Interviewer: The target is the DUF1488 domain-containing protein from Chitinolyticbacter meiyuanensis: MNAPIRFALGCSFDFDRNGVAFYATHNGEEILCLVSEEALQEHFGADGGAQAFIDAFEFHRIEIERVAEKRIRNGDQEPIMLVSRDF

The starting nanobody, numbered sequentially rather than by an antibody scheme, is: QVQLVESGGGLVQAGGSLRLSCAASGYISSITLMGWFRQAPGKEREGVAAMGWDTGSTLYADSVKGRFTISRDKGKNTVYLQMDSLKPEDTATYYCAAISRSYGLEPYYQWGQGTQVTVSS

Predicted structure:
């Protein structure tokens, strides 16, 4: 049974993990996801500080969430870390 | 609360150019990102180009890099999309979009009415 995966609209820059953090909900459980600043720079063209990374995430949210959903359905371990090669 | 007025769409032949513009008015102080998304029939809406409002940083979809250029006139609260070397694959409805953020609140998307860009072979 494929339970729905839903993404919260909020996001923030995670200075400890150097990426944009966002959350999904699956089977009633919250799942931490990150897209690395490296992926945001190299694949999504971000240039600048934390706001630039957030902007790139927001601009490409549909694609990033789709990749995260695939990783979640694959049973990958939290946090779901998306790097350049995931795109 | 934000009004977006877009213009510049139309029909062009492959290899041609168009320039889109989008002026923002109203409650514009919370805008952090402005730009264009597009949607072709049967496809999901996708980001085309955007500009960080305070930073001036630019963002492009891979499919348009090198062909499209986003720019702004911050004094007029207007962004422009210069679309060169147009391909039939660029055919879509183009929507101006503004993303507003306030600390502690969910982001808010405001959309224009859309303008059709059709690229014939």
């Amino acid at each position: 049974m494929n339970a729905p995966i839903r993404f919260a609209l909020g996001c923030s820059f995670d200075f400890d993990r150097n990426g944009v953090a966002f959350y999904a909900t699956h089977n009633g459980e919250e799942i931490l996801c990150l897209v690395s600043e490296e992926a945001l720079q190299e694949h999504f063209g971000a240039d600048g500080g934390a706001q630039a990374f957030i902007d790139a995430f927001e601009f490409h949210r549909i694609e990033i969430e789709r990749v995260a959903e695939k990783r979640i359905r694959n049973g990958d371990q939290e946090p779901i870390m998306l790097v350049s090669r995931d795109f | 609360q934000v009004q977006l007025v877009e213009s510049g769409g139309g029909l062009v032949q492959a290899g041609g150019s168009l320039r889109l513009s989008c002026a923002a008015s109203g409650y514009i102080s919370s805008i952090t990102l402005m730009g264009w998304f597009r949607q072709a029939p049967g496809k999901e809406r996708e980001g085309v180009a955007a500009m960080g409002w305070d930073t001036g940083s630019t963002l492009y979809a891979d499919s348009v890099k090198g062909r499209f250029t986003i720019s702004r006139d911050k004094g007029k609260n207007t962004v422009y999309l210069q679309m060169d070397s147009l391909k039939p694959e660029d055919t879509a409805t183009y929507y101006c979009a503004a993303i507003s953020r306030s600390y502690g609140l969910e982001p808010y998307y405001q959309w224009g009415q859309g303008t059709q860009v059709t690229v014939s072979s």

Designer: Every structure and binding outcome here comes from computation, not experiment.

Interviewer: The first design pairs L59Y in the binder's CDR2 with Y109V in CDR3. The starting nanobody has no reliable placement on the target, so neither old residue has known contacts. Is this variant worth pursuing?

Designer: No, it's predicted to bind worse. It isn't reliably placed either, so contacts can't explain why. The start remains the incumbent, our best design so far.

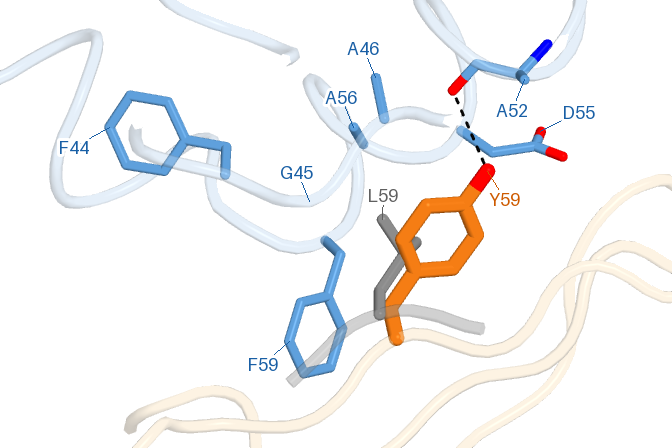
Binder mutation L59Y near target G45, D55 and F59, with the old side chain gray, the new one orange and target residues blue. Dashes in these pictures mark polar contacts in a single prediction; some don't hold up in repeat predictions, and the text doesn't count them.

Interviewer: Any binding benefit from A50F in CDR2, where the alanine also has no established partner?

Designer: None, it's a predicted liability. Phenylalanine adds considerable bulk, but with the binding mode still uncertain, I can't identify a clash.

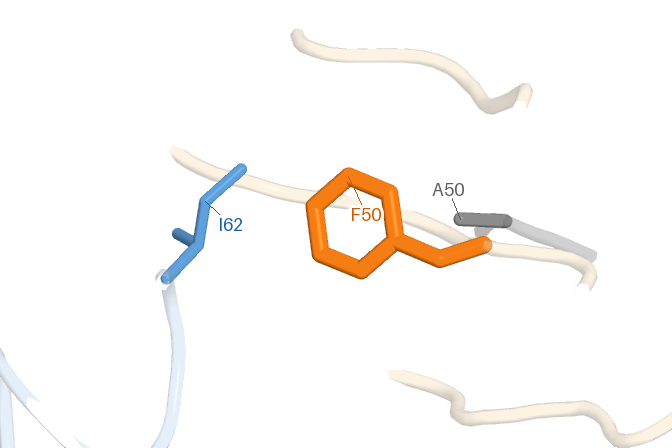
A50F near target I62, with the old binder superimposed on the new pose.

Interviewer: I99 in CDR3 likewise has no defined contacts. Does I99F weaken or strengthen binding?

Designer: Neither, the prediction is about steady. Exchanging a branched hydrophobic side chain for an aromatic one leaves the pose unresolved, and we keep the start.

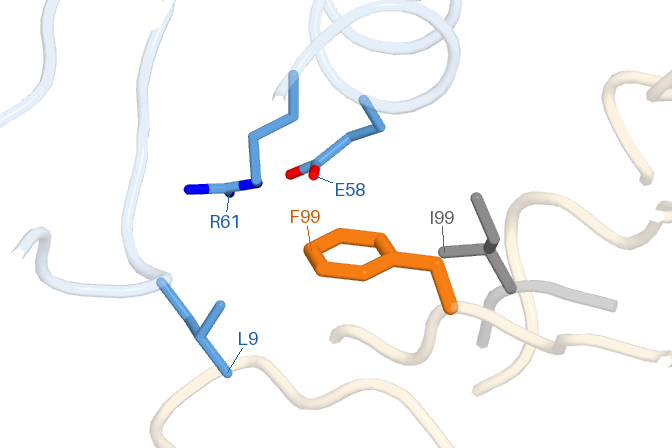
I99F with target L9, E58 and R61.

Interviewer: Take I31N in CDR1 with P107T in CDR3, again without known contacts beforehand. Is that worth pursuing?

Designer: Yes, it's predicted to bind better and becomes the incumbent. Now there is a credible pose. Binder N31 grazes target Q51, while T107 hydrogen-bonds to the target's L9 backbone and to E58, which it also rests against. Threonine offers a hydroxyl and a backbone NH, both absent from proline, which may help seat the loop. The mutations arrive together, though, so neither gets sole credit.

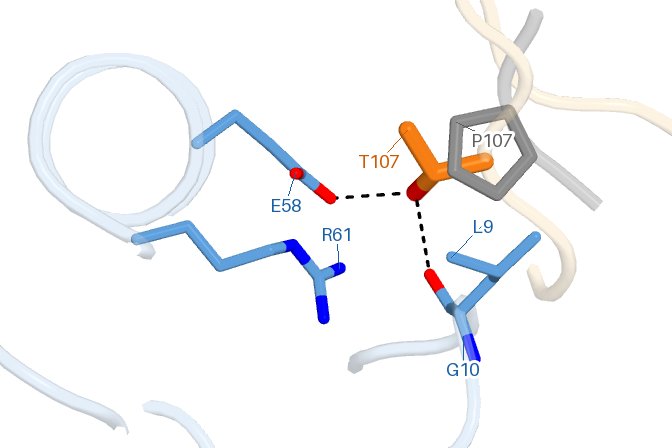
P107T with target L9, G10, E58 and R61.

Interviewer: Next are L105Y and T107P in CDR3. L105 only brushes target G10, C11 and S12, and T107 makes those bonds to L9 and E58. Any benefit?

Designer: None, the pair is predicted to hurt, and the pose becomes uncertain again. Restoring proline removes the threonine's hydrogen-bonding groups, a plausible cause, but the tyrosine could contribute too.

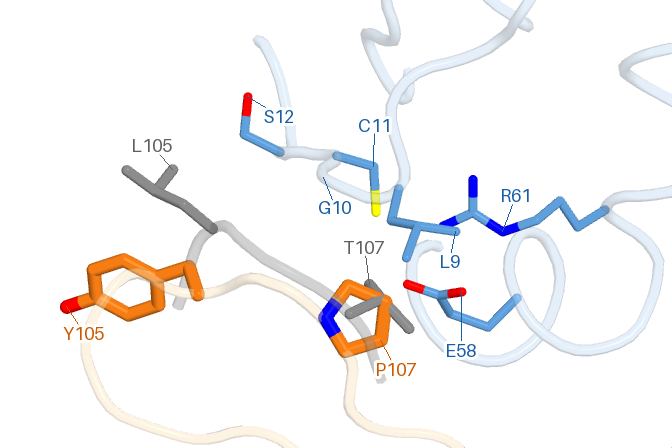
T107P and L105Y with target L9, G10, C11, S12 and E58.

Interviewer: Does L105W alone, replacing that lightly touching leucine, weaken or strengthen binding?

Designer: Neither, predicted binding holds about level, so the incumbent stays. The tryptophan just skims target G10. Its large ring apparently finds little to lie against in this pose.

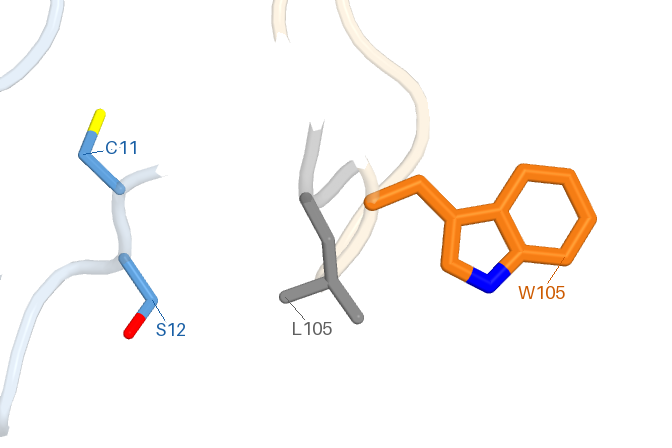
L105W with target C11 and S12.

Interviewer: Now L105W comes with Y109K. Binder Y109 hydrogen-bonds to target E58, including its backbone, and L105 has the same faint contacts. Is the combination worth pursuing?

Designer: Yes, it's predicted to bind better, and both mutations carry forward. W105 now lies against target C11, S12, A21, F22 and Y23, with a backbone-to-backbone hydrogen bond to C11. Binder framework residue F37 also meets target F59. K109 sits near target R61, an unfavorable pairing of positive charges.

Since L105W alone changes little, the change at 109 matters here. Perhaps removing tyrosine lets the loop settle so the tryptophan can engage. We don't know what Y109K does by itself.

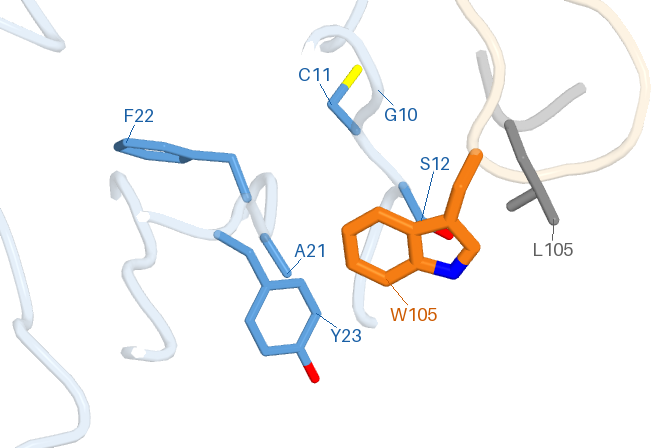
L105W with target C11, S12, A21, F22 and Y23.

Interviewer: G52 in CDR2 has no consistent contact with the target. Any benefit from G52N?

Designer: Yes, a predicted benefit, making this the incumbent. N52 hydrogen-bonds to target D55, and binder N31 now rests against Q51. A short amide can donate a hydrogen bond to a carboxylate, so it likely supplies a partner that glycine can't offer this helix.

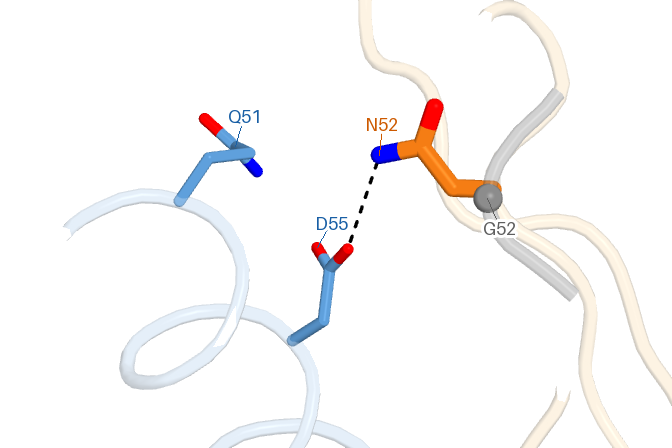
G52N with target Q51 and D55.

Interviewer: Consider L59P with R101V. Binder L59 lies against target G45, D55, A56 and F59. R101, in CDR3, contacts C11 and I54 and hydrogen-bonds to the C11 backbone. Do they weaken or strengthen binding?

Designer: They weaken it greatly in the prediction. P59 retains only target F59. V101 touches I54 and E58 but loses the bond to C11, and W105 loses its backbone bond there too, although N52 gains contact with D55. Proline covers less surface and valine has no side-chain donor, so either mutation could be responsible.

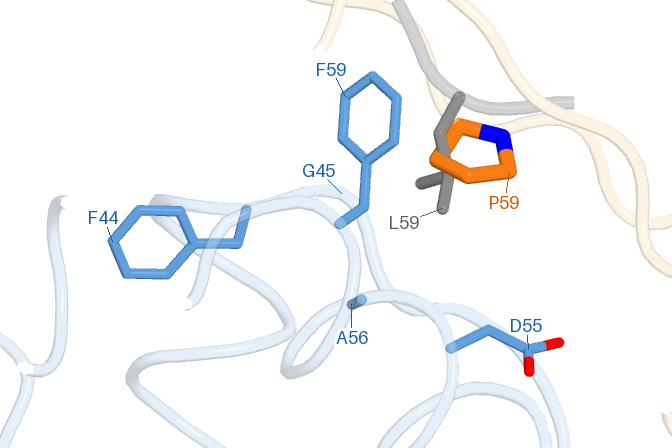
L59P with target G45, D55, A56 and F59.

Interviewer: Is N52H worth pursuing, given the asparagine's hydrogen bond to target D55?

Designer: No, it's predicted to bind far worse. H52 makes only glancing contact with Q51 and D55, and the bond is gone. Histidine can donate hydrogen bonds, but its larger ring probably can't present a donor at the right distance and angle. N52 stays.

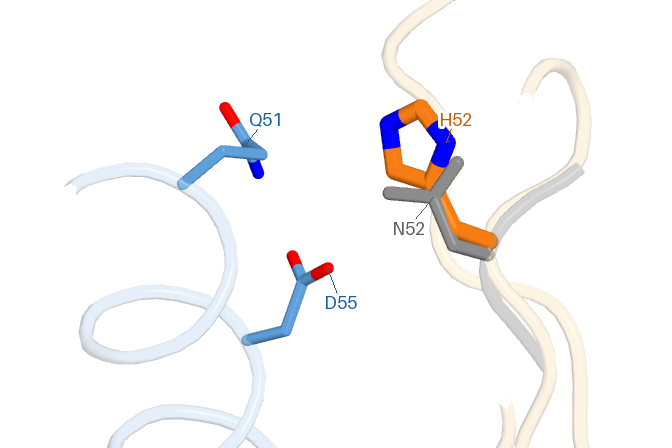
N52H with target Q51 and D55.

Interviewer: Any benefit from R101K, where arginine bonds to the target's C11 backbone and leans on C11 and I54?

Designer: No predicted benefit, and no real harm. Lysine keeps the hydrogen bond and the I54 contact, though it packs less against C11. A long side chain ending in a donor seems sufficient. The incumbent keeps arginine.

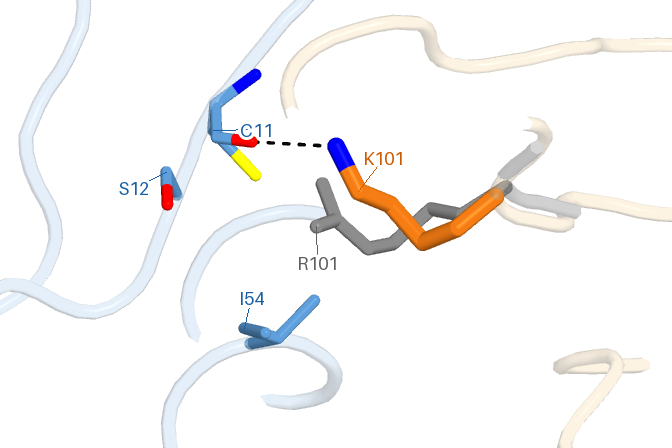
R101K with target C11, S12 and I54.

Interviewer: In the incumbent, K109 touches target L9 and forms a salt bridge with E58, while still lying near R61. Does K109H weaken or strengthen binding?

Designer: It strengthens predicted binding, and we carry it forward. H109 hydrogen-bonds to E58 and nestles against both L9 and R61, while binder T107 gives up its own bond to E58. Mostly neutral histidine probably satisfies the glutamate without repelling the arginine. Tyrosine also bonds to E58, so histidine's compact size may matter as well.

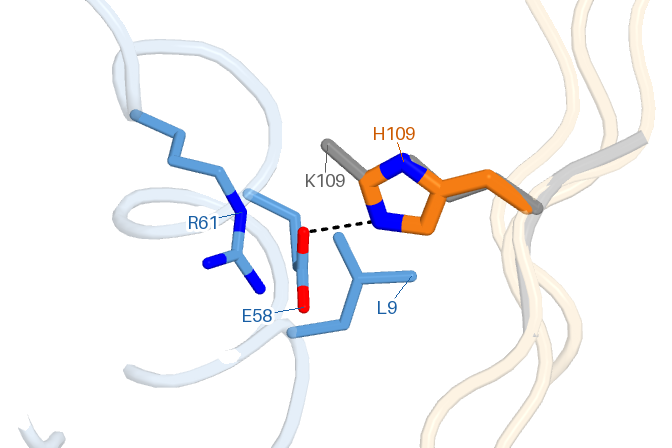
K109H with target L9, E58 and R61.

Interviewer: What about A50R with W105F? Binder A50 sits against target F59. W105 covers G10, C11, S12, A21, F22 and Y23 and has its backbone bond to C11. Is that worth pursuing?

Designer: No, predicted binding is far worse, with no dependable pose. Arginine puts a long, charged side chain where a methyl group meets an aromatic ring, and phenylalanine offers less surface than tryptophan. Both are plausible costs, and this design can't separate them.

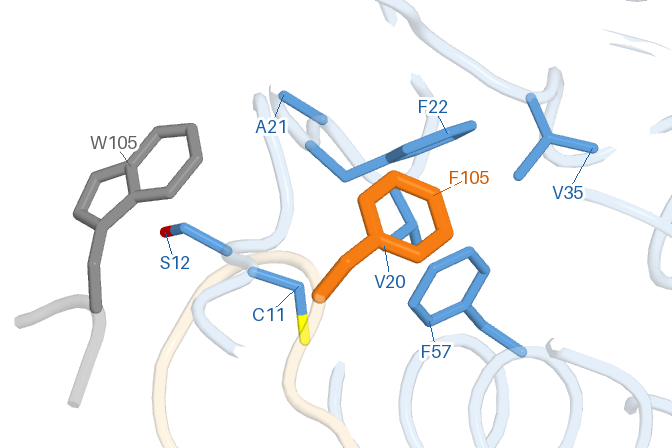
W105F with target C11, S12, A21 and F22, the variant superimposed on the earlier design's pose.

Interviewer: L33 in CDR1 rests against target D55. Any benefit from L33N?

Designer: None, it's a severe predicted liability, and the binder loses its defined placement. An amide beside aspartate sounds attractive, but leucine's nonpolar bulk may be what fills this space or supports the neighboring loops. That one contact doesn't fully explain so large a loss.

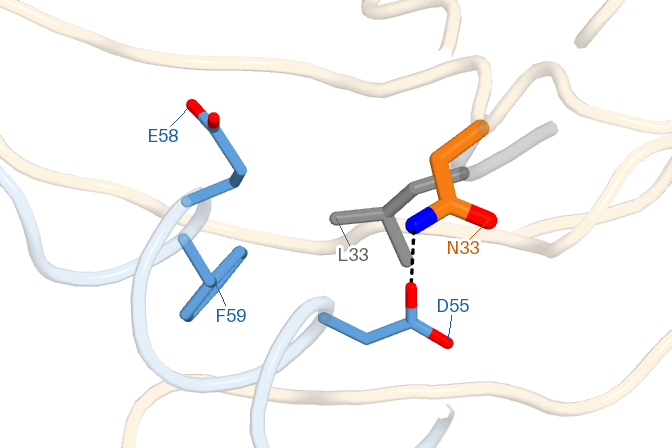
L33N with target D55, E58 and F59.

Interviewer: Now take L33S with T107R. L33 lies on target D55, and T107 touches L9 and bonds to its backbone. Do these weaken or strengthen binding?

Designer: They weaken it sharply in the prediction, again leaving no trustworthy pose. Serine, like asparagine, removes hydrophobic bulk at 33. Arginine at 107 might also crowd the loop or repel target R61, but its share is unknown.

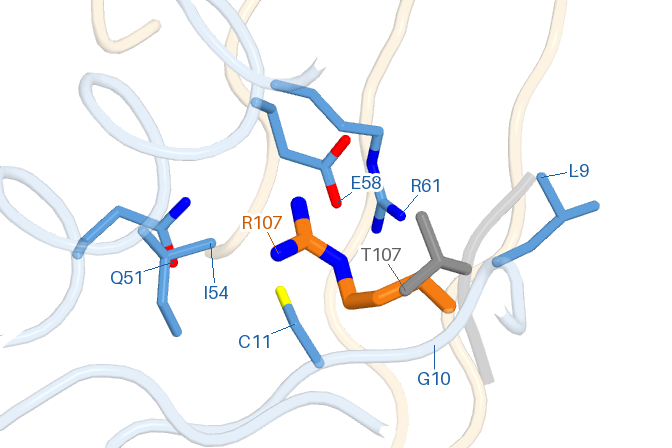
T107R with target L9, G10, E58 and R61.

Interviewer: Is L59T with T107H worth pursuing? Binder L59 currently contacts target G45, D55 and F59, and T107 has that hold on L9.

Designer: No, it's predicted to bind far worse. T59 keeps only target F59. H107 leaves L9, touches G10, and hydrogen-bonds to E58 and the C11 backbone, while binder R101 loses its bond to C11. The histidine may be displacing an existing interaction, and threonine, like proline, covers less than leucine. Either could drive the loss.

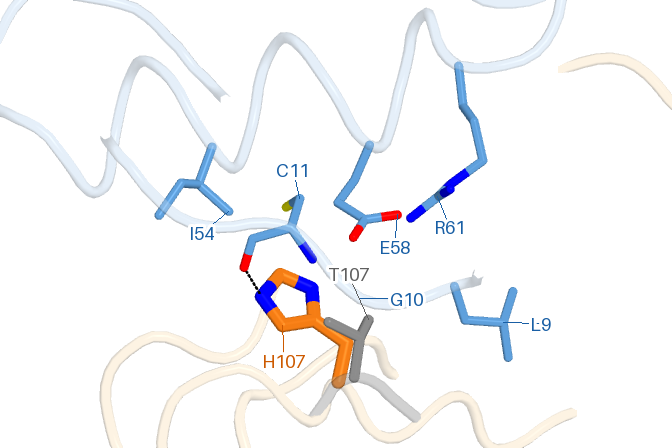
T107H with target L9, G10, C11 and E58.

Interviewer: Which design comes out best overall?

Designer: The incumbent established by K109H. Relative to the start, it carries I31N, G52N, L105W, P107T and Y109H. It's predicted to bind far better, with a confidently modelled interface.

Its sequence is: QVQLVESGGGLVQAGGSLRLSCAASGYISSNTLMGWFRQAPGKEREGVAAMNWDTGSTLYADSVKGRFTISRDKGKNTVYLQMDSLKPEDTATYYCAAISRSYGWETYHQWGQGTQVTVSS

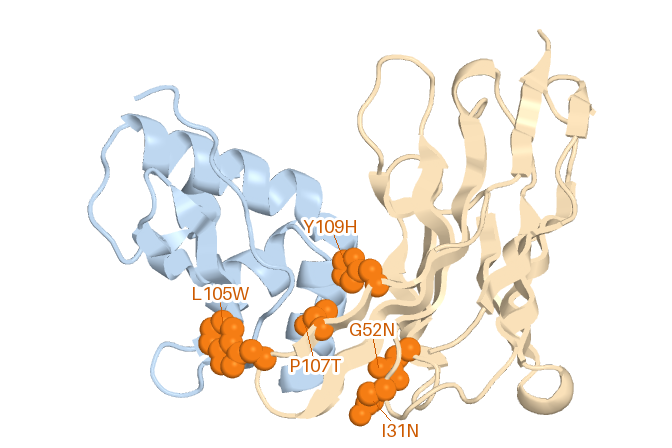
The whole final complex, with the target pale blue, the binder pale orange and side chains that differ from the start as orange spheres.

Interviewer: So what does this target want from a binder?

Designer: The predictions favor a CDR3 that grips the target's L9 to C11 loop and the neighboring strands. That means a broad tryptophan at binder 105, a small hydrogen-bonding threonine at 107, and arginine or lysine at 101 to reach the C11 backbone. At 109, they favor histidine, which bonds to target E58 while lying against R61.

Along the target's helical surface, they favor asparagine at binder 52 for D55, with leucines at 33 and 59 supplying nonpolar bulk. Binder F37, A50 and L59 gather around target F59. Binder N31 meets Q51, I99 meets E58, and framework E44 forms a salt bridge with target R66, though their individual contributions aren't established.

The clearest things to avoid are histidine at 52 and asparagine at 33, each predicted to be very costly alone. Lysine at 109, beside target R61, is less favored than histidine. With less certainty, the predictions also discourage bulk at 50, shorter side chains at 59 and 101, a smaller ring at 105, and proline or large residues at 107.